Scientist: The target is CopC, a periplasmic copper homeostasis protein from Rhodoblastus: MQEKLRRRTLVSVLSFCAMVESASAHAHLQSANPAPDSIVATAPQEVWIAFSEAVEPSMSAIEIVGVQGPVAATGKAYVDQAAPAALIVKLAQPLPAGAYETRWRCVGKDSHAMRGSYHFEVRP

The starting design is a 67-residue minibinder: SERFEREIRRAIRRYRIALRRIQAYRRRIGPDDPRAAEVERRLKGMLDMLEDIYETGDEPWFRRFMQ

Predicted starting complex, target first:
């Protein structure tokens, strides 16, 4: 009796896990400012990324890399408590004209790390 | 660098041990303990991030992440 119950439970758990894995969505980029592949006229003083779900800011980050190397931030990336899916990094100086790459990493509610990158350009 | 490789492998090992310990605690004593559940979630996230850093060889990110 216990073996039958454990087997039925294991089958149910395996079917549930397979369904969850198939239907699971990790945190991913939905939008950003500057937007991916965009050209912005105004030198941004911050970069934000809106993810598909809330992210853990202590395990998440945004790096911006320009022609002269990494762009300095004033601190670590953070979330606004009112919008915990929006990860924000403030820049030490407004970005000068040029091409940039945003590199990001995040951890969402499922505890999985995700990463990506995109480009944008500042052309006043 | 060999220092980066040693340090990140050590960090991953330490987090794996801690994760196993909190999981054993939750199974035995506190299956409904929300503080233990949160600790487990954070350990899983830290470990997954460290494993991603190790796979990509991103030493600058490791240094910043571990600060």
């Amino acid at each position: 009796m216990q073996e039958k119950l454990r087997r039925r439970t294991l089958v149910s758990v395996l079917s549930f896990c397979a369904m969850v894995e198939s239907a699971s969505a990790h945190a991913h980029l939905q939008s950003a400012n500057p937007a991916p592949d965009s050209i912005v006229a105004t030198a941004p003083q911050e970069v934000w990324i809106a993810f598909s779900e809330a992210v853990e800011p202590s395990m998440s980050a945004i790096e911006i890399v320009g022609v002269q190397g990494p762009v300095a931030a004033t601190g670590k990336a953070y979330v606004d408590q009112a919008a915990p899916a929006a990860l924000i990094v403030k820049l030490a100086q407004p970005l000068p004209a040029g091409a940039y790459e945003t590199r990001w990493r995040c951890v969402g509610k499922d505890s999985h790390a995700m990463r990506g990158s995109y480009h944008f350009e500042v052309r006043p | 660098s060999e220092r980066f490789e040693r340090e990140i492998r050590r960090a991953i090992r330490r987090y794996r041990i801690a994760l196993r310990r909190i999981q054993a605690y939750r199974r035995r004593i506190g299956p409904d303990d929300p503080r233990a559940a949160e600790v487990e979630r954070r350990l899983k996230g830290m470990l997954d991030m460290l494993e991603d850093i190790y796979e990509t060889g991103d030493e600058p990110w490791f240094r910043r992440f571990m600060q």

How does it sit on the target?

Colleague: Mainly through its second and third helices. Binder Arg41 and Arg42 form salt bridges with target Glu56, while binder Asp52 and Asp58 pair with target Arg105. The binder's Met46, Met49, Trp61 and Phe65 supply nonpolar packing. All structures and outcomes here are computed rather than measured, with each effect drawn from comparing predicted interfaces.

Scientist: Is the Gln67Phe candidate expected to keep, gain or lose binding?

Colleague: It is expected to lose a great deal. Gln67, at the binder's tip, only grazes target Lys76, yet with phenylalanine there the binder has no reliable placement. So faint a contact does not explain the loss.

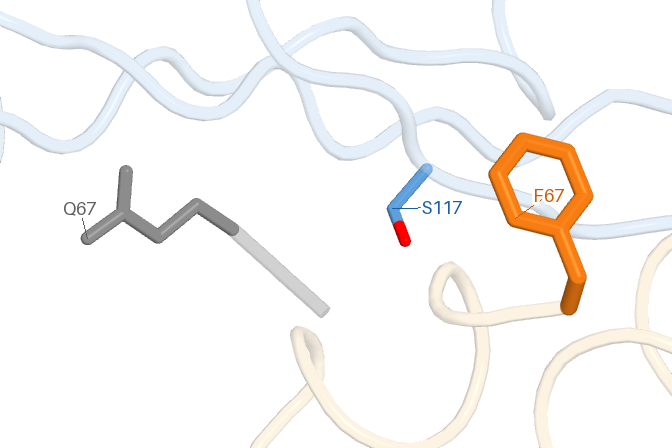
Gln67Phe is overlaid on the earlier pose near target Ser117, with the old side chain gray, the new one orange and the target blue. In every panel, a dashed line is a polar contact in that particular model; the text goes by what most predictions agree on, which may be fewer bonds.

Scientist: Rank Asp52Asn against the starting design: which is predicted to bind more strongly?

Colleague: The starting design, by far. In the binder's second helix, Asp52 forms salt bridges with target Arg105 and Arg115. Asparagine has a similar shape but no charge, and no convincing complex emerges, which suggests the charge matters.

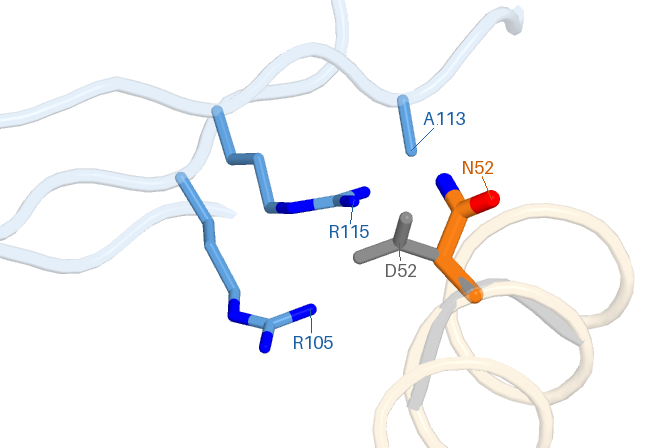
Asp52Asn is overlaid on the earlier pose beside target Arg105, Ala113 and Arg115.

Scientist: True or false: Met49Val, Asp52Glu, Arg64Ile and Gln67Val together would favor binding.

Colleague: False; they are predicted to disfavor it heavily. The edits alter binder Met49, which rests against target Arg105 and Ala113, along with the salt-bridging Asp52, the tip, and binder Arg64, which pairs with target Glu63. The candidate's placement becomes uncertain, and no single edit can be blamed.

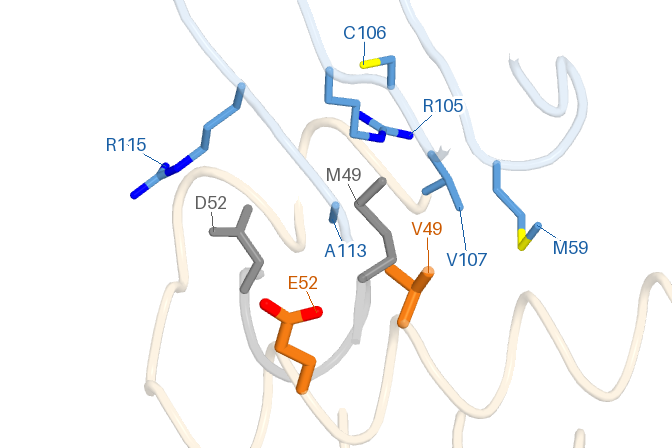
Met49Val and Asp52Glu appear with target Arg105, Val107, Ala113 and Arg115.

Scientist: What does Trp61Phe do to the binder's affinity?

Colleague: It raises predicted affinity sharply, making this the best design so far. In the third helix, tryptophan lies against target Ala61, Glu63 and Arg105, and phenylalanine keeps the Ala61 and Arg105 contacts. Binder Arg42, Met49 and Thr56 also gain packing with target Met59, Val107 and Arg115, respectively. The smaller ring may let the whole binder settle more closely.

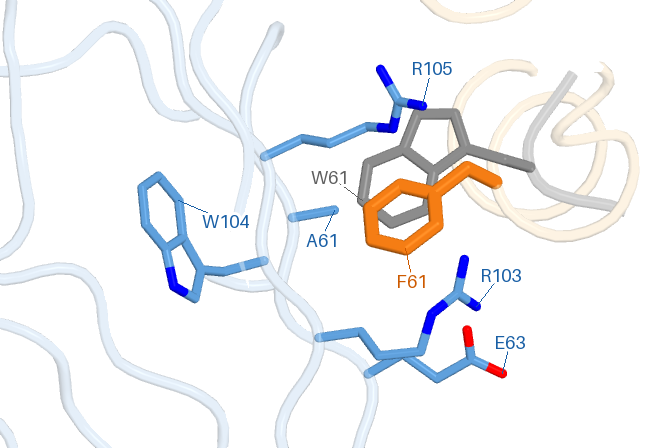
Trp61Phe is shown among target Ala61, Glu63, Arg103, Trp104 and Arg105.

Scientist: Would Phe61Tyr strengthen that design's grip?

Colleague: No, the modelled grip is far weaker. Phenylalanine's packing against target Ala61 and Arg105 gives way to an uncertain arrangement. Tyrosine adds only a hydroxyl, so this spot may lack the room or a hydrogen-bond partner for it.

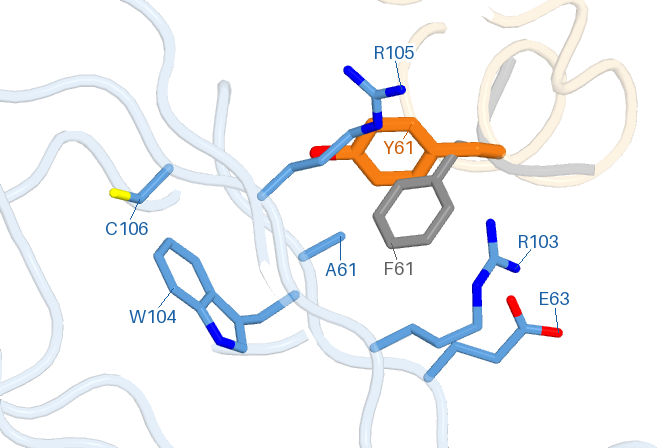
Phe61Tyr is overlaid on the earlier pose near target Ala61, Glu63 and Arg105.

Scientist: Should Arg64Pro keep, gain or lose binding?

Colleague: A large loss is predicted. In the best design so far, binder Arg64 merely brushes target Lys76, but the proline candidate finds no dependable position. Proline lacks the backbone hydrogen that helices rely on, so it may distort the third helix.

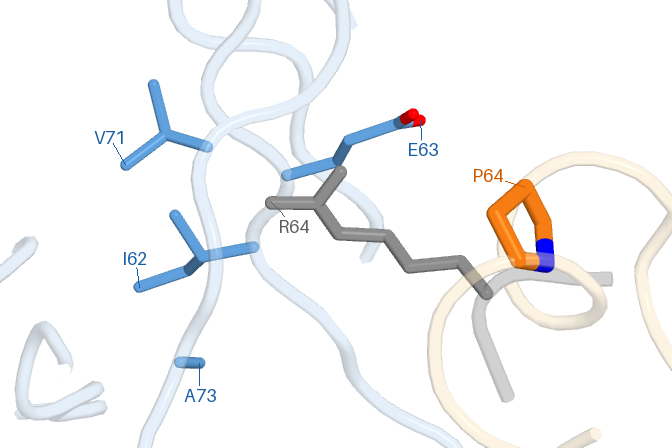
Arg64Pro appears with target Ile62, Glu63, Val71 and Ala73.

Scientist: Which should bind more strongly, Thr56Asp or the best design so far?

Colleague: The best design so far, by a wide predicted margin. Binder Thr56, in the second helix, hydrogen-bonds to target Arg105 and leans on Arg115. Aspartate leaves the complex poorly defined despite its complementary charge, perhaps because it loses threonine's packing or crowds the binder's nearby acids.

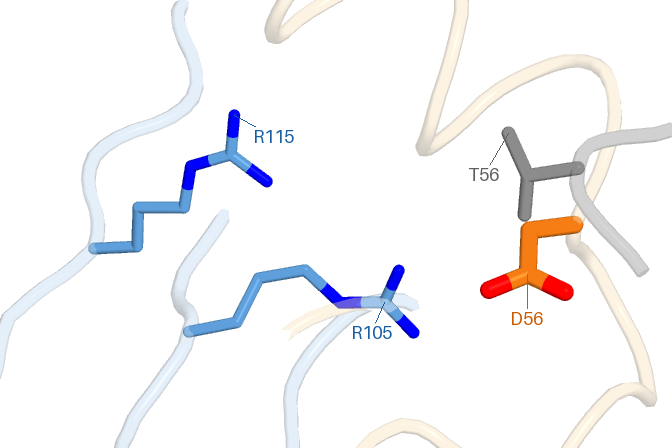
Thr56Asp is shown beside target Arg105 and Arg115.

Scientist: True or false: Asp48Ser would favor binding.

Colleague: True, as predicted, and Ser48 joins Phe61 in the best design so far. This second-helix position keeps its hydrogen bond to the backbone of target Ala113, while its packing shifts from Ala113 to target His112. A small, uncharged residue may fit better here. The gain comes even though binder Asp58 now lies near the like-charged target Glu63.

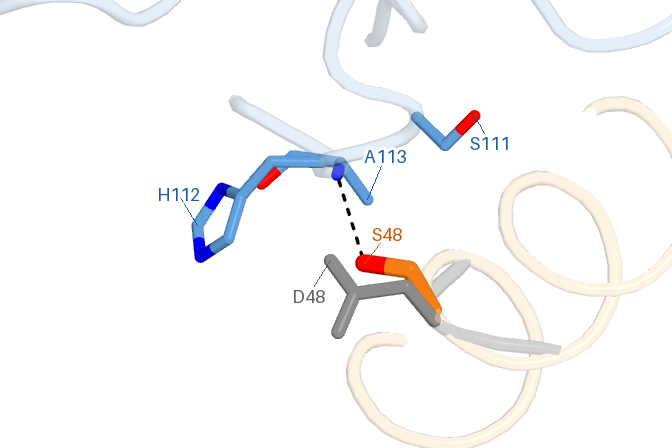
Asp48Ser appears with target Ser111, His112 and Ala113.

Scientist: What does Pro60Arg do to affinity?

Colleague: It lowers computed affinity, so the candidate is set aside. Pro60, in the binder's third helix, has no lasting target contact, whereas arginine forms a salt bridge with target Glu63 and touches Pro70. Those added contacts do not account for the decline.

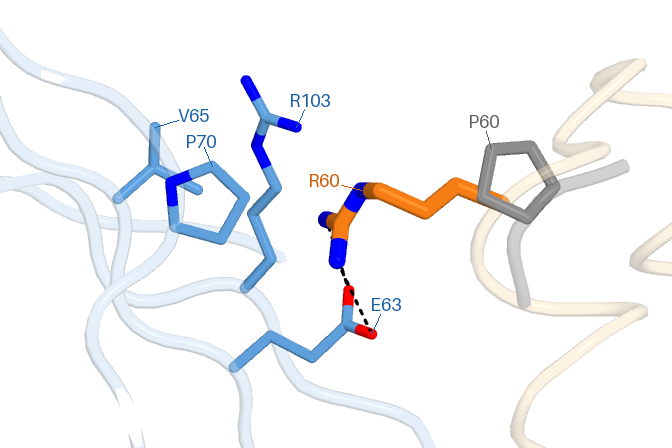
Pro60Arg is shown near target Glu63, Val65, Pro70 and Arg103.

Scientist: Would Pro60Arg combined with Arg64Leu, Phe65Ile and Met66Phe strengthen the grip?

Colleague: Yes, predicted binding is stronger, and all four third-helix edits carry forward. Binder Arg60 pairs with target Glu63 and touches Pro70. Binder Arg64, which pairs with Glu63 in the Ser48 design, becomes a leucine resting against it. Where binder Phe65 meets only target Met59, isoleucine also reaches Ser60 and Ala61, with a backbone hydrogen bond to target Lys76. Binder position 66 makes no steady contact either way.

Elsewhere, binder Ile53 and Asp58 gain packing against target Arg105, and binder Phe61 against Glu63, while Asp58 no longer crowds that glutamate. Binder Ser48 and Asp52 lose some packing. Arg60 may work better once Arg64 stops competing for Glu63, but no edit can be credited alone.

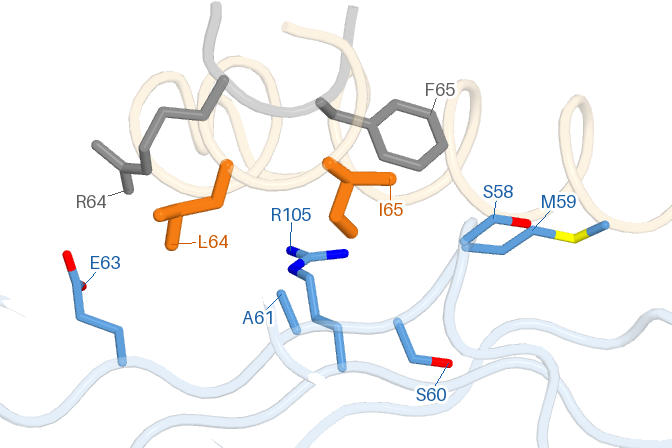
Phe65Ile and Arg64Leu appear with target Met59, Ser60, Ala61 and Glu63.

Scientist: From there, is Leu64Phe expected to keep, gain or lose binding?

Colleague: It is expected to lose much of it. Leucine's packing against target Glu63 disappears, although position 64 gains a backbone hydrogen bond to target Lys76 and binder Asp52 regains packing with target Arg115. The rigid ring may fit this surface less well.

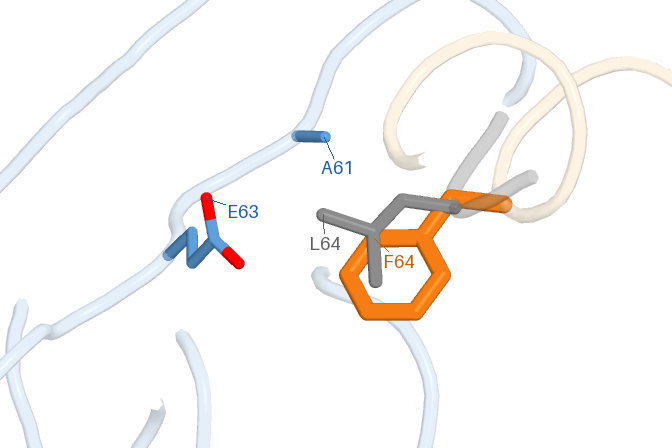
Leu64Phe is shown beside target Ala61 and Glu63.

Scientist: How does a candidate with Glu38Asp, Lys44Asn, Asp52Glu and Phe61Leu rank against the best design so far?

Colleague: It is predicted to be far weaker. Beforehand, binder Glu38 sits near the like-charged target Glu56, binder Lys44 skims target Ser111, and Asp52 holds its salt bridges. Binder Phe61 nestles among target Ala61, Glu63, Arg103, Trp104 and Arg105. Afterward there is no trustworthy pose. Losing the ring is a plausible cause, but it is not isolated.

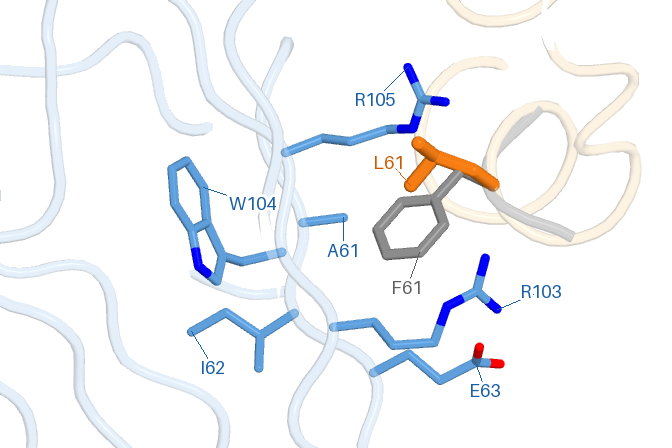
Phe61Leu is overlaid on the earlier pose among target Ala61, Glu63, Arg103, Trp104 and Arg105.

Scientist: True or false: Asp52Tyr would favor binding.

Colleague: False; predicted binding falls steeply. A bulky, neutral ring replaces the carboxylate that pairs with target Arg105 and Arg115, and the binder cannot be placed with assurance. As with asparagine, the missing charge is a likely reason.

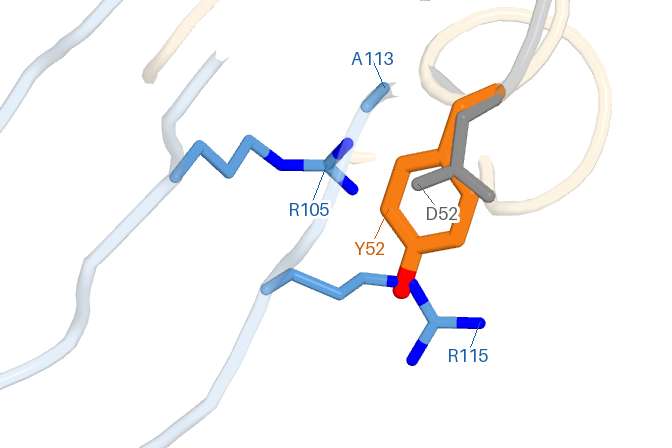
Asp52Tyr is overlaid on the earlier pose near target Arg105, Ala113 and Arg115.

Scientist: What does Ile65Gln do to affinity?

Colleague: It greatly lowers modelled affinity. Glutamine still touches target Met59 and hydrogen-bonds to the backbone of target Ser58 and Ser60, but gives up isoleucine's packing with Ser60 and Ala61 and the bond to Lys76. Binder Phe61 and Leu64 also lose their packing against target Glu63. The polar bonds apparently cannot repay the lost nonpolar fit.

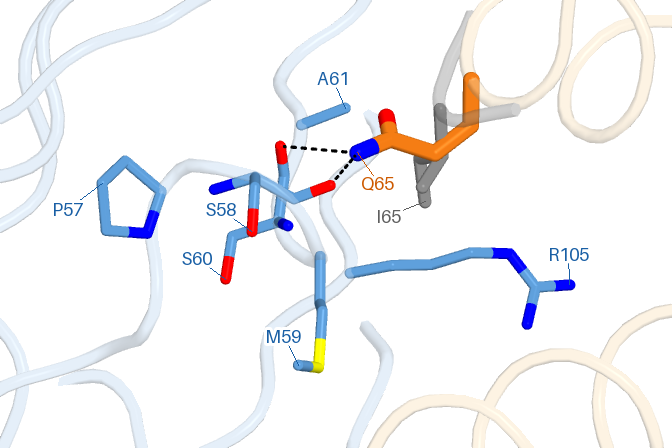
Ile65Gln appears with target Ser58, Met59, Ser60 and Ala61.

Scientist: Would Ser48Ala strengthen the grip?

Colleague: No, predicted binding stays roughly where it is, and serine is retained. Alanine loses the hydrogen bond to target Ala113 and only lightly meets that residue and Ser111, while binder Leu64 gains a backbone hydrogen bond to target Lys76. The hydroxyl seems dispensable, so serine's earlier benefit may come from removing aspartate.

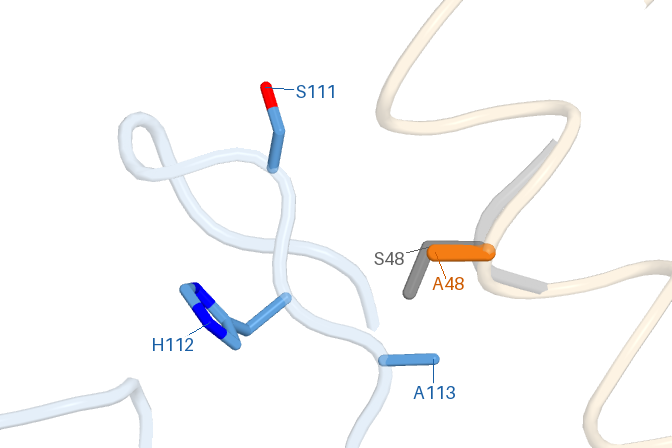
Ser48Ala is shown beside target Ser111, His112 and Ala113.

Scientist: Should Asp52Glu on its own keep, gain or lose binding?

Colleague: It is expected to keep about the same binding, and aspartate stays. Glutamate preserves the salt bridges with target Arg105 and Arg115 and adds contact with Ala113. Charge seems to matter more than length, which suggests the earlier combinations containing this edit suffer from their other changes or their context.

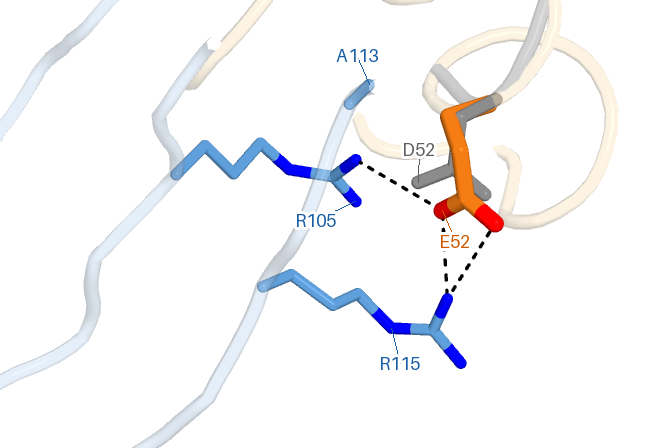
Asp52Glu appears with target Arg105, Ala113 and Arg115.

Scientist: Rank the combination of Met49Phe, Asp52Gln, Arg60Gln and Ile65Val against the best design so far.

Colleague: The best design so far is predicted to bind much more strongly. Its Met49 lies across target Arg105, Cys106, Val107 and Ala113. The candidate enlarges that side chain, neutralizes the salt-bridging Asp52 and Arg60, and shortens Ile65, leaving no clear binding arrangement. The loss fits the other neutral replacements at position 52, though any of these edits could contribute.

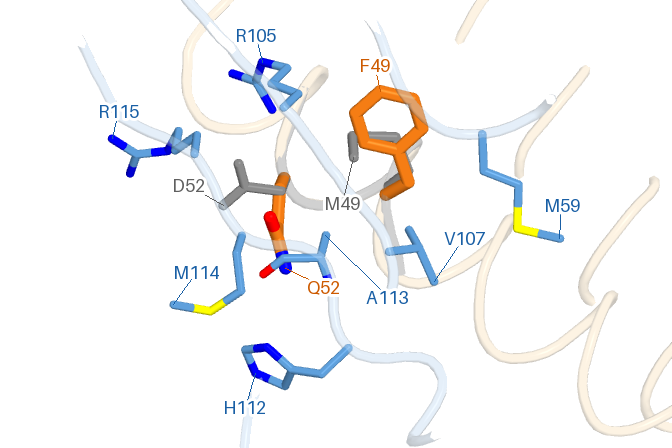
Met49Phe and Asp52Gln are overlaid on the earlier pose near target Arg105, Val107, Ala113 and Arg115.

Scientist: True or false: Asp58Asn would favor binding.

Colleague: False; it is computed to disfavor binding strongly. From the loop between the binder's second and third helices, Asp58 forms salt bridges with target Arg103 and Arg105. With the neutral amide, the binder's position is unresolved, so this site probably needs negative charge too.

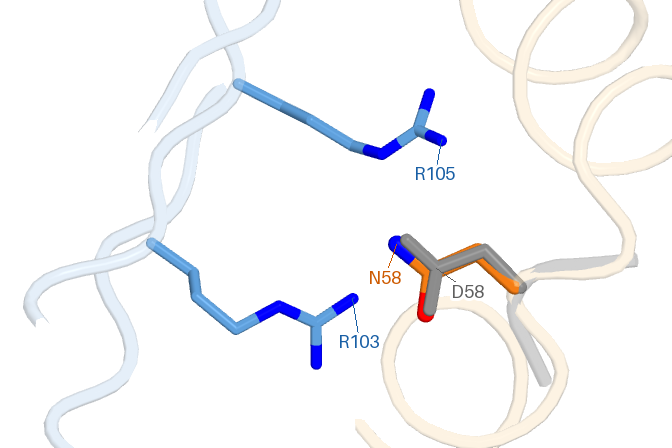
Asp58Asn is overlaid on the earlier pose beside target Arg103 and Arg105.

Scientist: What do Arg42Ile, Met46Gln, Asp58Glu and Gln67Asn together do to affinity?

Colleague: They lower predicted affinity severely. Binder Arg42 pairs with target Glu56, hydrogen-bonds to target Ser58 and, with binder Met46, covers target Met59. The edits remove that charge, make position 46 polar, lengthen the loop's acid and shorten the side chain near target Lys76. No credible complex remains, and their effects cannot be separated.

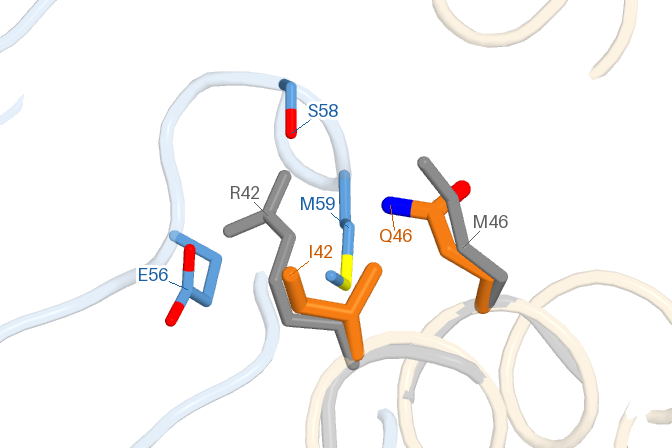
Arg42Ile and Met46Gln are overlaid on the earlier pose near target Glu56, Ser58 and Met59.

Scientist: Which design is best overall?

Colleague: The one carrying Asp48Ser, Pro60Arg, Trp61Phe, Arg64Leu, Phe65Ile and Met66Phe. Its interface is confidently modelled, and it is predicted to bind far better than the starting design.

Its sequence is: SERFEREIRRAIRRYRIALRRIQAYRRRIGPDDPRAAEVERRLKGMLSMLEDIYETGDERFFRLIFQ

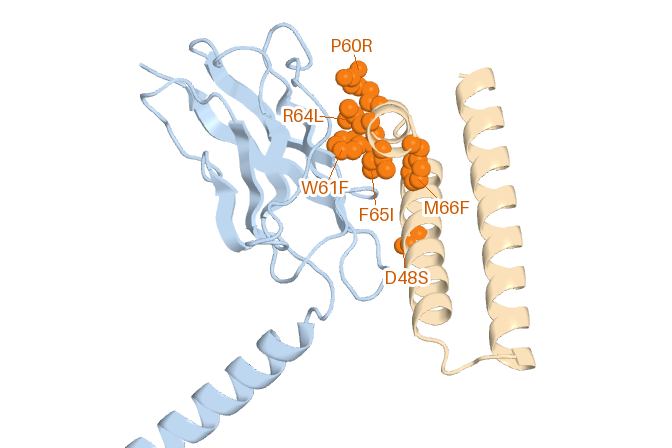
The final complex shows the target in pale blue and the binder in pale orange, with side chains that differ from the start as orange spheres.

Scientist: What does this target want from a binder?

Colleague: The predictions favor well-placed negative charge facing target Arg103, Arg105 and Arg115: aspartate or glutamate at binder position 52, and aspartate at 58. Alongside these, they favor closely fitting nonpolar side chains on the binder's third helix, with phenylalanine at 61, leucine at 64 and isoleucine at 65. Position 48 does best small and neutral, as serine or alanine.

The favored design also keeps its Arg41 and Arg42 against target Glu56, its Met46 against target Met59 and its Met49 across the patch around target Val107, although none is changed alone. Binder Arg60 is favored only in company with the other third-helix edits.

The predictions argue against neutralizing binder positions 52 or 58, replacing Thr56 with aspartate, enlarging the ring at 61, placing proline or phenylalanine at 64, glutamine at 65, or phenylalanine at 67. An added salt bridge or hydrogen bond is no guarantee of better predicted binding, which seems to depend on how the surrounding side chains fit.